# Fitting a nanobody to a polar patch on a cupin

How does a binder grip a surface that offers so little hydrophobic material? This site, on a cupin domain-containing protein from Arthrobacter, is rich in acidic side chains, threonines and small residues. Its charged groups need partners to replace the water they lose on binding, while its glycine and alanines offer little beyond backbone to pack against.

Target sequence: MTYQTMSFDSLRPASGAAVFHGSEHGAHASFFVNSRGAERHRHPYEEIFVLLDGEIDFIIDGESGHAASETVIVIPAHTWHEFTATSADGVKMVNIHPVAQMQTEWAR

Starting nanobody: QVQLVESGGGLVQAGGSLRLSCAASGFTFSILLMAWYRQAPGKEREWVAAIAVRTGRTKYADSVKGRFTISRDNAKNTVYLQMNSLKPEDTAVYYCYVYAGDDYWGQGTQVTVSA

Here is the predicted structure of the unmutated complex.
Amino acid sequence: MTYQTMSFDSLRPASGAAVFHGSEHGAHASFFVNSRGAERHRHPYEEIFVLLDGEIDFIIDGESGHAASETVIVIPAHTWHEFTATSADGVKMVNIHPVAQMQTEWAR
Amino acid sequence: QVQLVESGGGLVQAGGSLRLSCAASGFTFSILLMAWYRQAPGKEREWVAAIAVRTGRTKYADSVKGRFTISRDNAKNTVYLQMNSLKPEDTAVYYCYVYAGDDYWGQGTQVTVSA
């Protein structure tokens, strides 16, 4: 297999989020059309947020911050993080998990 | 059972004030966002104000900045919208919105601003 493509139109969910699993053999890419946020969690690997439209308020490793569109956020492995989209239509973003299978530990 | 209980709507003269309340209960996921939206007849539902629960950061639509204030009772999951200097164009059904793992909408409360 030389390349793979998927249409975002085929992935539109009934709710405001679309999740696109881009690879079974490598990095996992999730595309969020209008995410509202995620509760506190962490991964045993680095995660990358690419904000395409909208804005988020976040807490990463206990530190609060804010980011708007055209921002890349790199979250180190084993780092607790959470975010909330404060823009009217949620946030459009891509989350990159550099693994074939996502692993998530929720704060409980 | 998830419940959003809205109150405080009514009829008011232009230049007047109203305070909307929305009490949220019964959630199993953490509440991340509380917001107010509104919908005037024949128009799309429009975002008015939001508060990020975990940080306290607030944000407002341009049309209400300086006149409306969103706030939250830290001891309860209750969000408020203080609406001052009301105008006839603020007339709408106002909806409480909560994000807690999913989208939750109140039934709406009518605000009518007479000239």

The structures and outcomes below are a model's predictions, plausible but not verified by measurement. Numbering is sequential along each chain and follows no antibody scheme.

In the starting design, our first lead, CDR2 faces the target's acidic strand residues Glu55, Asp57 and Glu82. CDR1 and CDR3 meet the target loop running from Arg36 to Glu39.

## 1. Ser30Val and Leu33Asn

Ser30Val with Leu33Asn: a large predicted impairment. In the lead's CDR1, Ser30 makes a backbone hydrogen bond to target Glu39, and Leu33 rests against target Thr84. The variant has no reliable placement, and neither substitution can be blamed individually.

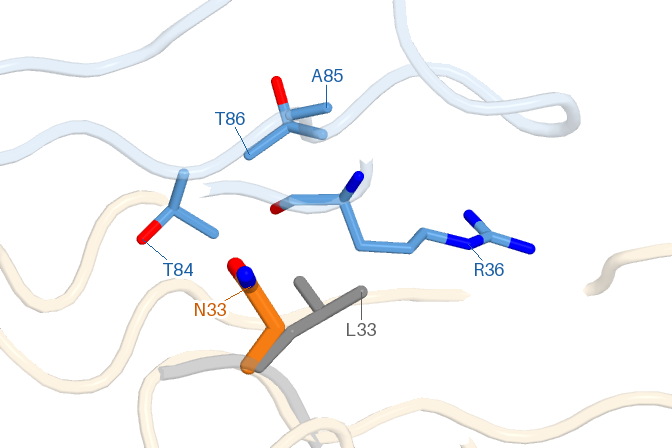
Leu33Asn overlaid on the earlier pose, with the old side chain gray, the new one orange, and target Arg36 and Thr84 to Thr86 blue. Dashes in these pictures mark polar contacts in a single prediction; the text follows the consensus of the predictions, so the two can differ.

## 2. Tyr97His and Tyr99Asn

Consider Tyr97His with Tyr99Asn, predicted to bind far more loosely than the current lead. Both CDR3 tyrosines lie against target Arg36; Tyr97 also hydrogen-bonds to it, and Tyr99 reaches target Gly37. Aromatic rings pair well with arginine's flat guanidinium group, so shrinking both may explain why no convincing complex emerges.

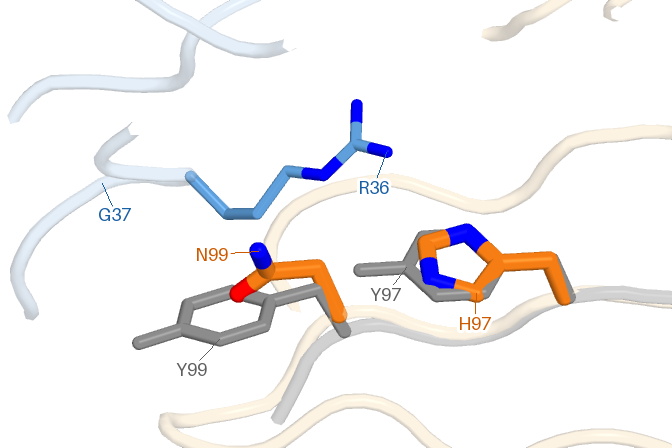
Tyr97His and Tyr99Asn overlaid on the earlier pose, beside target Arg36 and Gly37.

## 3. Tyr99Asn

After Tyr99Asn alone, predicted affinity is far lower. This substitution is enough to unsettle the modelled complex, even with binder Tyr97 intact. A short amide probably cannot cover target Arg36 and Gly37 as the ring does.

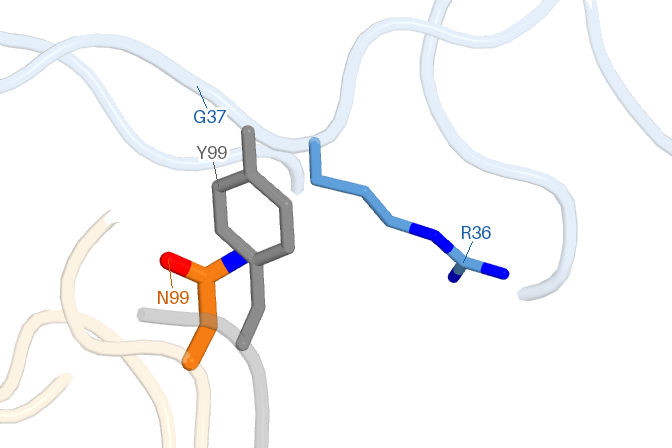
Tyr99Asn beside target Arg36 and Gly37.

## 4. Leu32Tyr

Leu32Tyr in CDR1: a severe impairment is expected. The binder's leucine sits against target Gly37 and Ala38, where the surface is largely backbone. The variant's position is uncertain, perhaps because backbone cannot easily make room for a long, rigid ring.

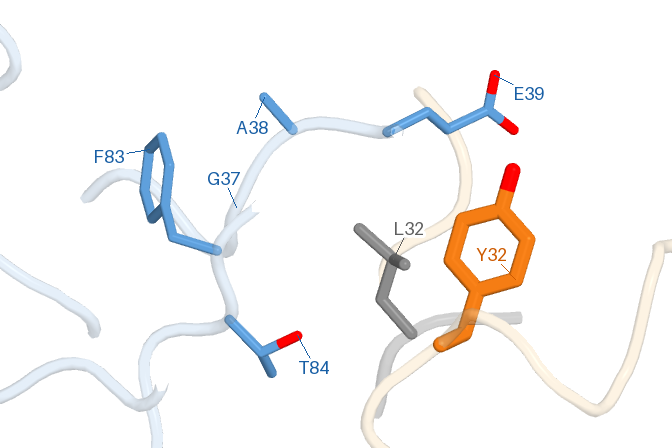
Leu32Tyr overlaid on the earlier pose, near target Gly37 to Glu39, Phe83 and Thr84.

## 5. Tyr97Leu

Take Tyr97Leu, predicted to be about level with the current lead. Leucine gives up the hydrogen bond to target Arg36 but still packs against it. Elsewhere, binder Leu32 gains contact with target Glu39, binder Asp103 meets Arg36, and binder Tyr99 hydrogen-bonds to the backbone of target Gly37. These gains may offset the loss, but the substitution is not carried forward.

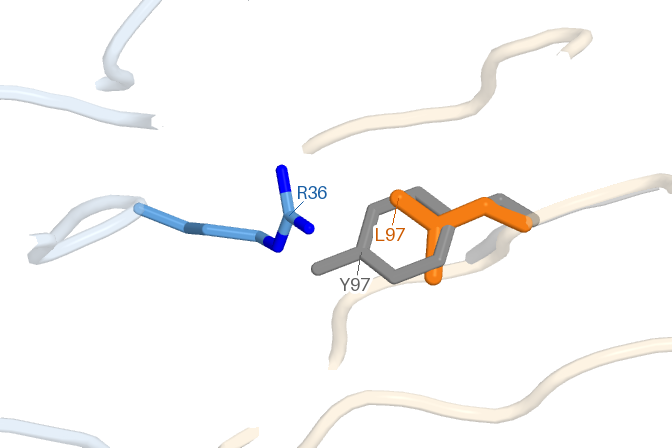
Tyr97Leu beside target Arg36.

## 6. Ala52Gly

After Ala52Gly, computed affinity falls sharply. This CDR2 alanine touches target Thr84, and without its methyl group the model finds no dependable binding mode. Glycine may leave a gap, loosen the binder's backbone, or both.

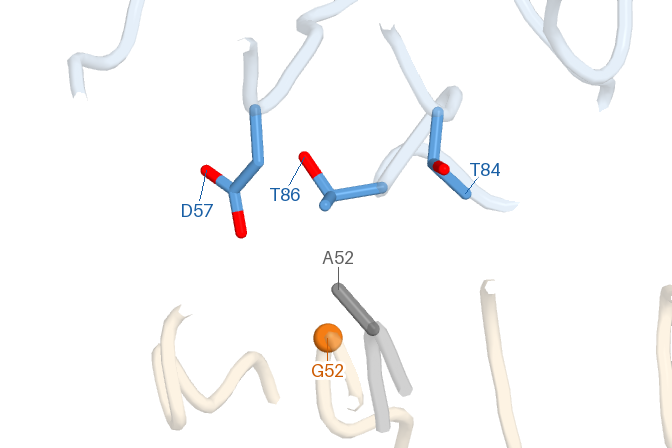
Ala52Gly near target Asp57, Thr84 and Thr86.

## 7. Tyr99Met

Tyr99Met in CDR3: a major predicted loss. Methionine is sizeable and hydrophobic, yet the variant cannot be placed with confidence. Together with the asparagine result, this suggests that target Arg36 and Gly37 favor the flat face of a ring.

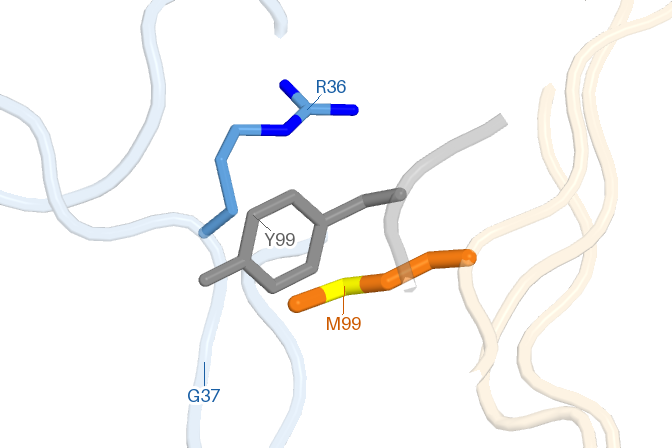
Tyr99Met beside target Arg36 and Gly37.

## 8. Leu33Tyr and Tyr99Gln

Consider Leu33Tyr with Tyr99Gln, modelled as far looser than the current lead. The pair adds bulk where the binder meets target Thr84 and removes the ring over target Arg36 and Gly37. The new contacts are unresolved. Earlier variants make the lost ring a suspect, but the effect of Leu33Tyr cannot be separated.

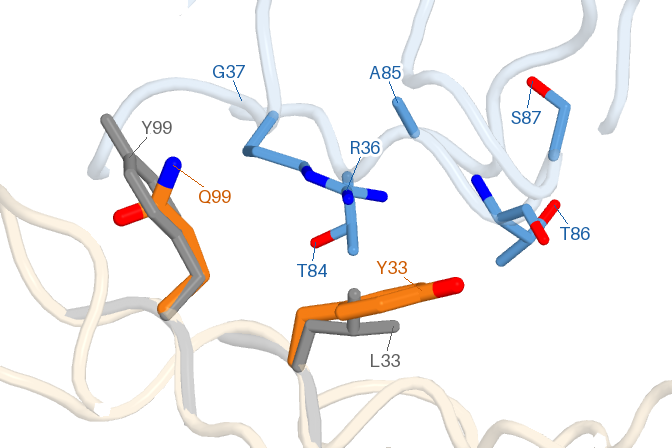
Leu33Tyr and Tyr99Gln overlaid on the earlier pose, near target Arg36, Gly37 and Thr84 to Ser87.

## 9. Leu32Ile

After Leu32Ile, predicted affinity is lower. Isoleucine keeps contact with target Gly37 but lets go of Ala38. Binder Phe29 also parts from target Glu39, and binder Tyr99 from Gly37, although binder Lys59 picks up target Thr86. Since leucine and isoleucine are isomers, shape is the likely cause: branching nearer the backbone seems to fit this spot less well.

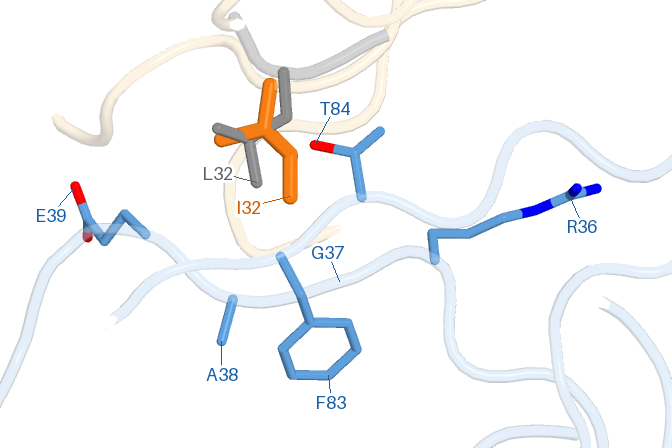
Leu32Ile near target Arg36 to Glu39, Phe83 and Thr84.

## 10. Ser30Val and Asp102Gly

Ser30Val with Asp102Gly: a predicted improvement, and both are carried into the new lead. Binder Val30 keeps serine's packing and backbone hydrogen bond with target Glu39, while CDR3 position 102 has no persistent target contact before or after. The contacts therefore do not explain the gain. Removing a negative charge could help against an acidic site, but neither substitution is tested alone.

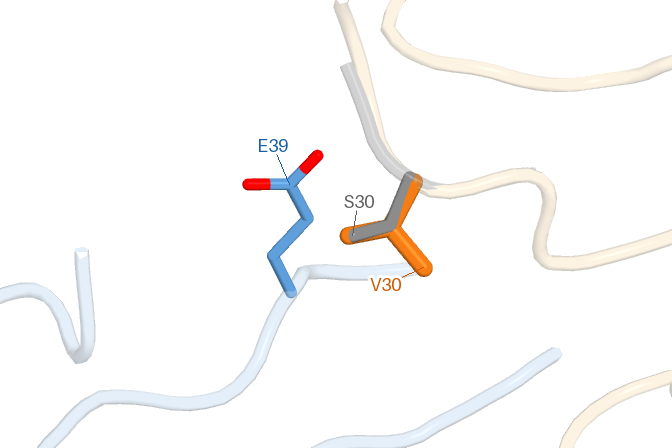
Ser30Val beside target Glu39.

## 11. Phe29Val and Tyr99Asn

Take Phe29Val with Tyr99Asn, expected to bind much more weakly than the current lead. The binder loses the Phe29 ring beside target Glu39 and the Tyr99 ring over target Arg36 and Gly37, and no clear pose remains. Because Tyr99Asn is already damaging alone, we learn little about Phe29.

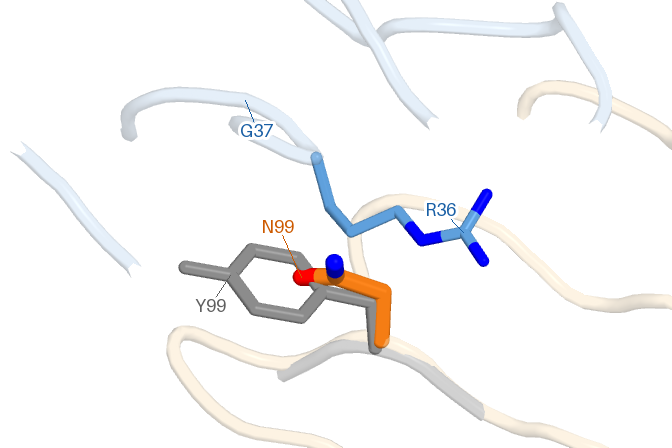
Tyr99Asn overlaid on the earlier pose, beside target Arg36 and Gly37.

## 12. Leu33Gln

After Leu33Gln, modelled affinity drops steeply. Leucine offers target Thr84 a nonpolar surface, whereas the glutamine variant has no well-defined interface. Plausibly, its amide would have to shed water without finding a hydrogen-bond partner.

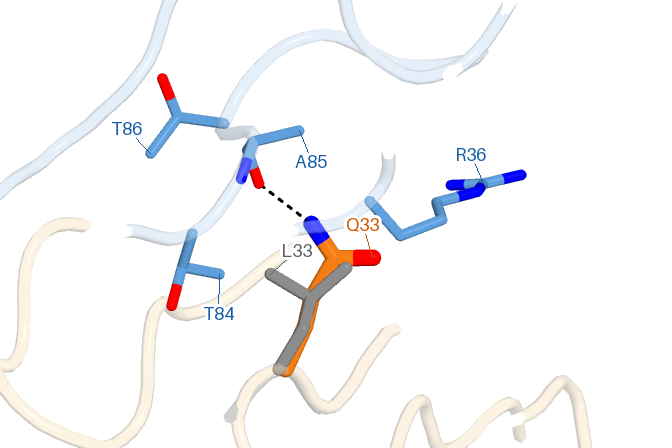
Leu33Gln near target Arg36 and Thr84 to Thr86.

## 13. Leu32Gly and Arg54Ala

Leu32Gly with Arg54Ala: a large computed impairment. The first removes the side chain covering target Gly37 and Ala38, and the second removes a CDR2 salt bridge to target Glu82. Either loss could explain why the binder no longer settles on the site.

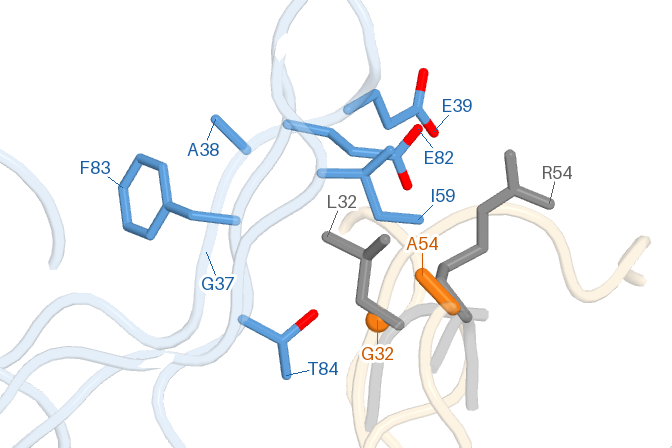
Leu32Gly and Arg54Ala near target Gly37 to Glu39, Ile59 and Glu82 to Thr84.

## 14. Leu33Thr and Arg54Trp

Consider Leu33Thr with Arg54Trp, predicted to hold far less tightly than the current lead. Threonine brings less nonpolar surface to target Thr84, and neutral tryptophan cannot form a salt bridge with target Glu82. The resulting geometry is uncertain, as is each substitution's share of the damage.

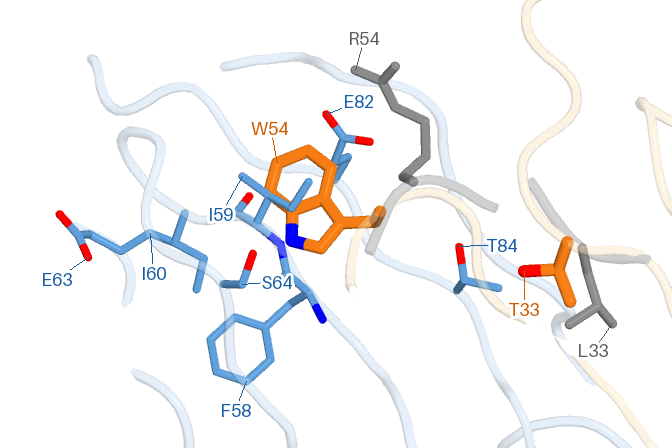
Leu33Thr and Arg54Trp overlaid on the earlier pose, with target residues including Ile59, Glu82 and Thr84.

## 15. Leu33Ile and Tyr97Asp

After Leu33Ile and Tyr97Asp, expected affinity is much lower. The pair reshapes the side chain on target Thr84 and replaces the ring on target Arg36 with a short carboxylate. Aspartate could in principle pair with that arginine, but no trustworthy complex appears. This variant alone cannot assign the cause.

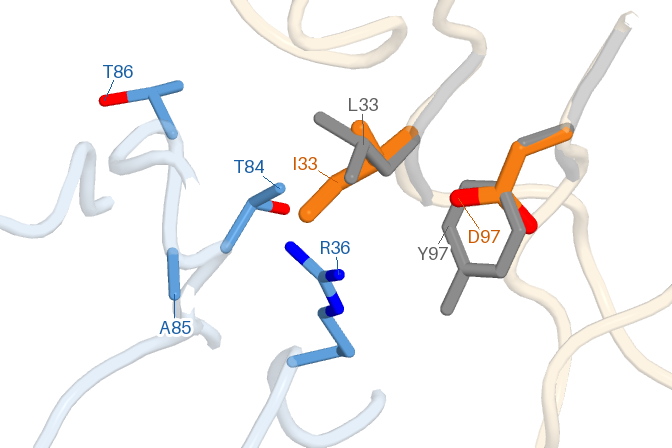
Leu33Ile and Tyr97Asp overlaid on the earlier pose, near target Arg36 and Thr84 to Thr86.

## 16. Ala52Tyr

Ala52Tyr in CDR2: a heavy predicted loss. Alanine already reaches target Thr84, so a phenol ring probably overfills the space, leaving no credible fit. With glycine also faring badly, the position seems suited to something about the size of a methyl group.

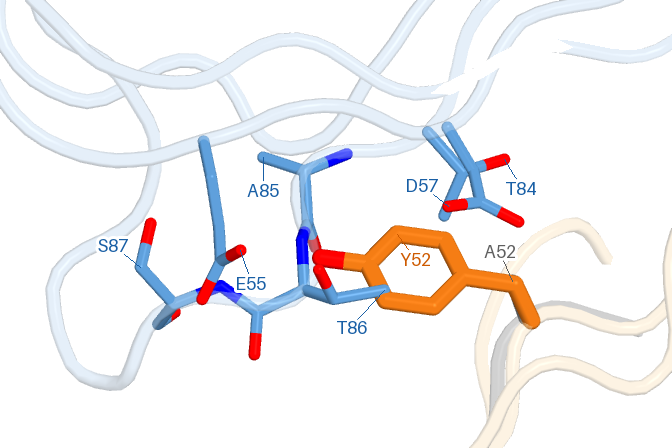
Ala52Tyr overlaid on the earlier pose, near target Glu55, Asp57 and Thr84 to Ser87.

## 17. Leu32Val

Take Leu32Val, computed to be far looser than the current lead. No reliable arrangement replaces leucine's packing against target Gly37 and Ala38. Valine branches early, like isoleucine, and is also shorter, which may explain why it fares worse still.

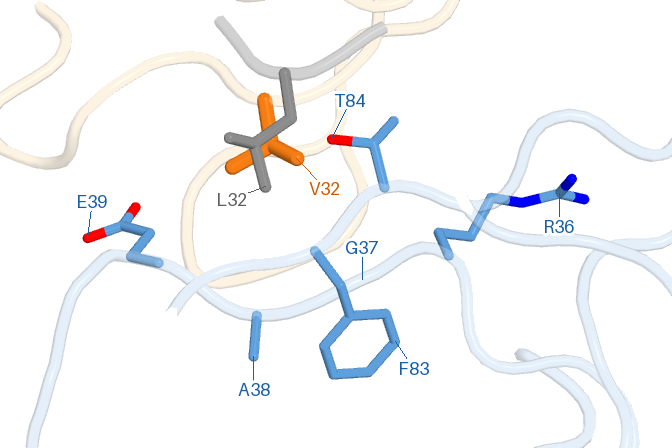
Leu32Val near target Arg36 to Glu39, Phe83 and Thr84.

## 18. Leu33Ile

After Leu33Ile alone, predicted affinity is higher, and the variant becomes the current lead. Isoleucine retains contact with target Thr84 and also reaches target Arg36, spanning strand and loop. Binder Arg57 gains packing against target Thr86, while binder Lys59, Tyr97 and Tyr99 lose theirs against target Glu55, Arg36 and Gly37, respectively.

The new packing plausibly outweighs those losses. The result also points to Tyr97Asp as the harmful addition in variant 15.

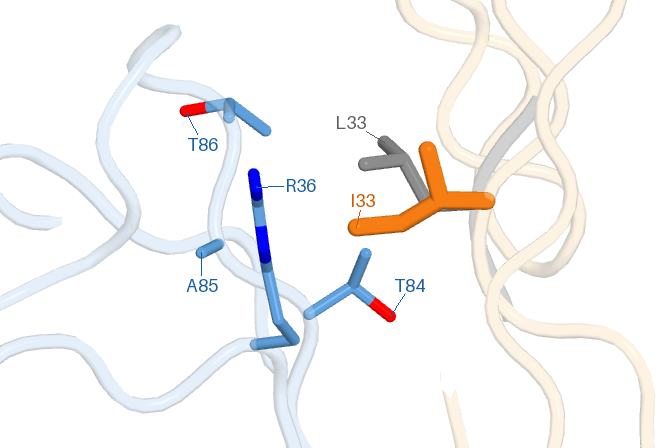
Leu33Ile near target Arg36 and Thr84 to Thr86.

## What this target wants from a binder

The best design overall carries Ser30Val, Leu33Ile and Asp102Gly. It is predicted to bind better than the starting nanobody, with moderate confidence in its modelled interface.

Final sequence: QVQLVESGGGLVQAGGSLRLSCAASGFTFVILIMAWYRQAPGKEREWVAAIAVRTGRTKYADSVKGRFTISRDNAKNTVYLQMNSLKPEDTAVYYCYVYAGGDYWGQGTQVTVSA

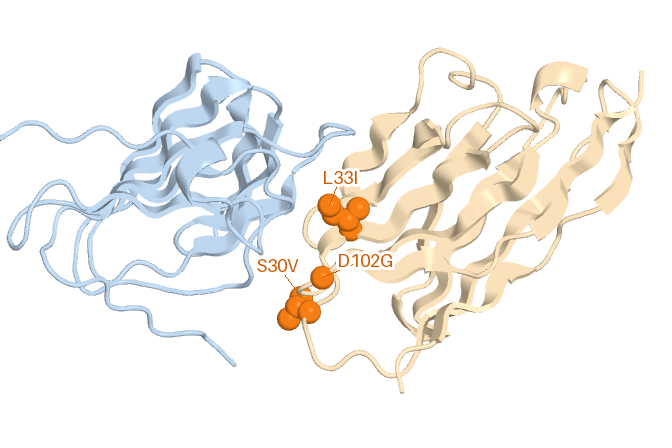
The final complex, with the target pale blue, the binder pale orange and the side chains that differ from the start as orange spheres.

The predictions favor closely fitted nonpolar side chains on the binder: Leu32 against target Gly37 and Ala38, Ile33 across target Arg36 and Thr84, and Ala52 against Thr84. Shape matters, since the same leucine-to-isoleucine exchange hurts at position 32 and helps at 33. Beside target Arg36, they favor tyrosine at binder position 99, while position 97 accepts tyrosine or leucine.

Around this core, binder Arg54, Arg57 and Lys59 form modelled salt bridges with target Glu82, Asp57 and Glu55, respectively. Binder Thr55 hydrogen-bonds to target Asp57, binder Val30 makes a backbone hydrogen bond to target Glu39, and framework Trp47 rests on target Ala88. These look worth keeping, though none is tested in isolation.

The predictions argue against polar replacements at binder position 33, shrinking or enlarging positions 32 and 52, placing aspartate at 97, and removing the ring at 99.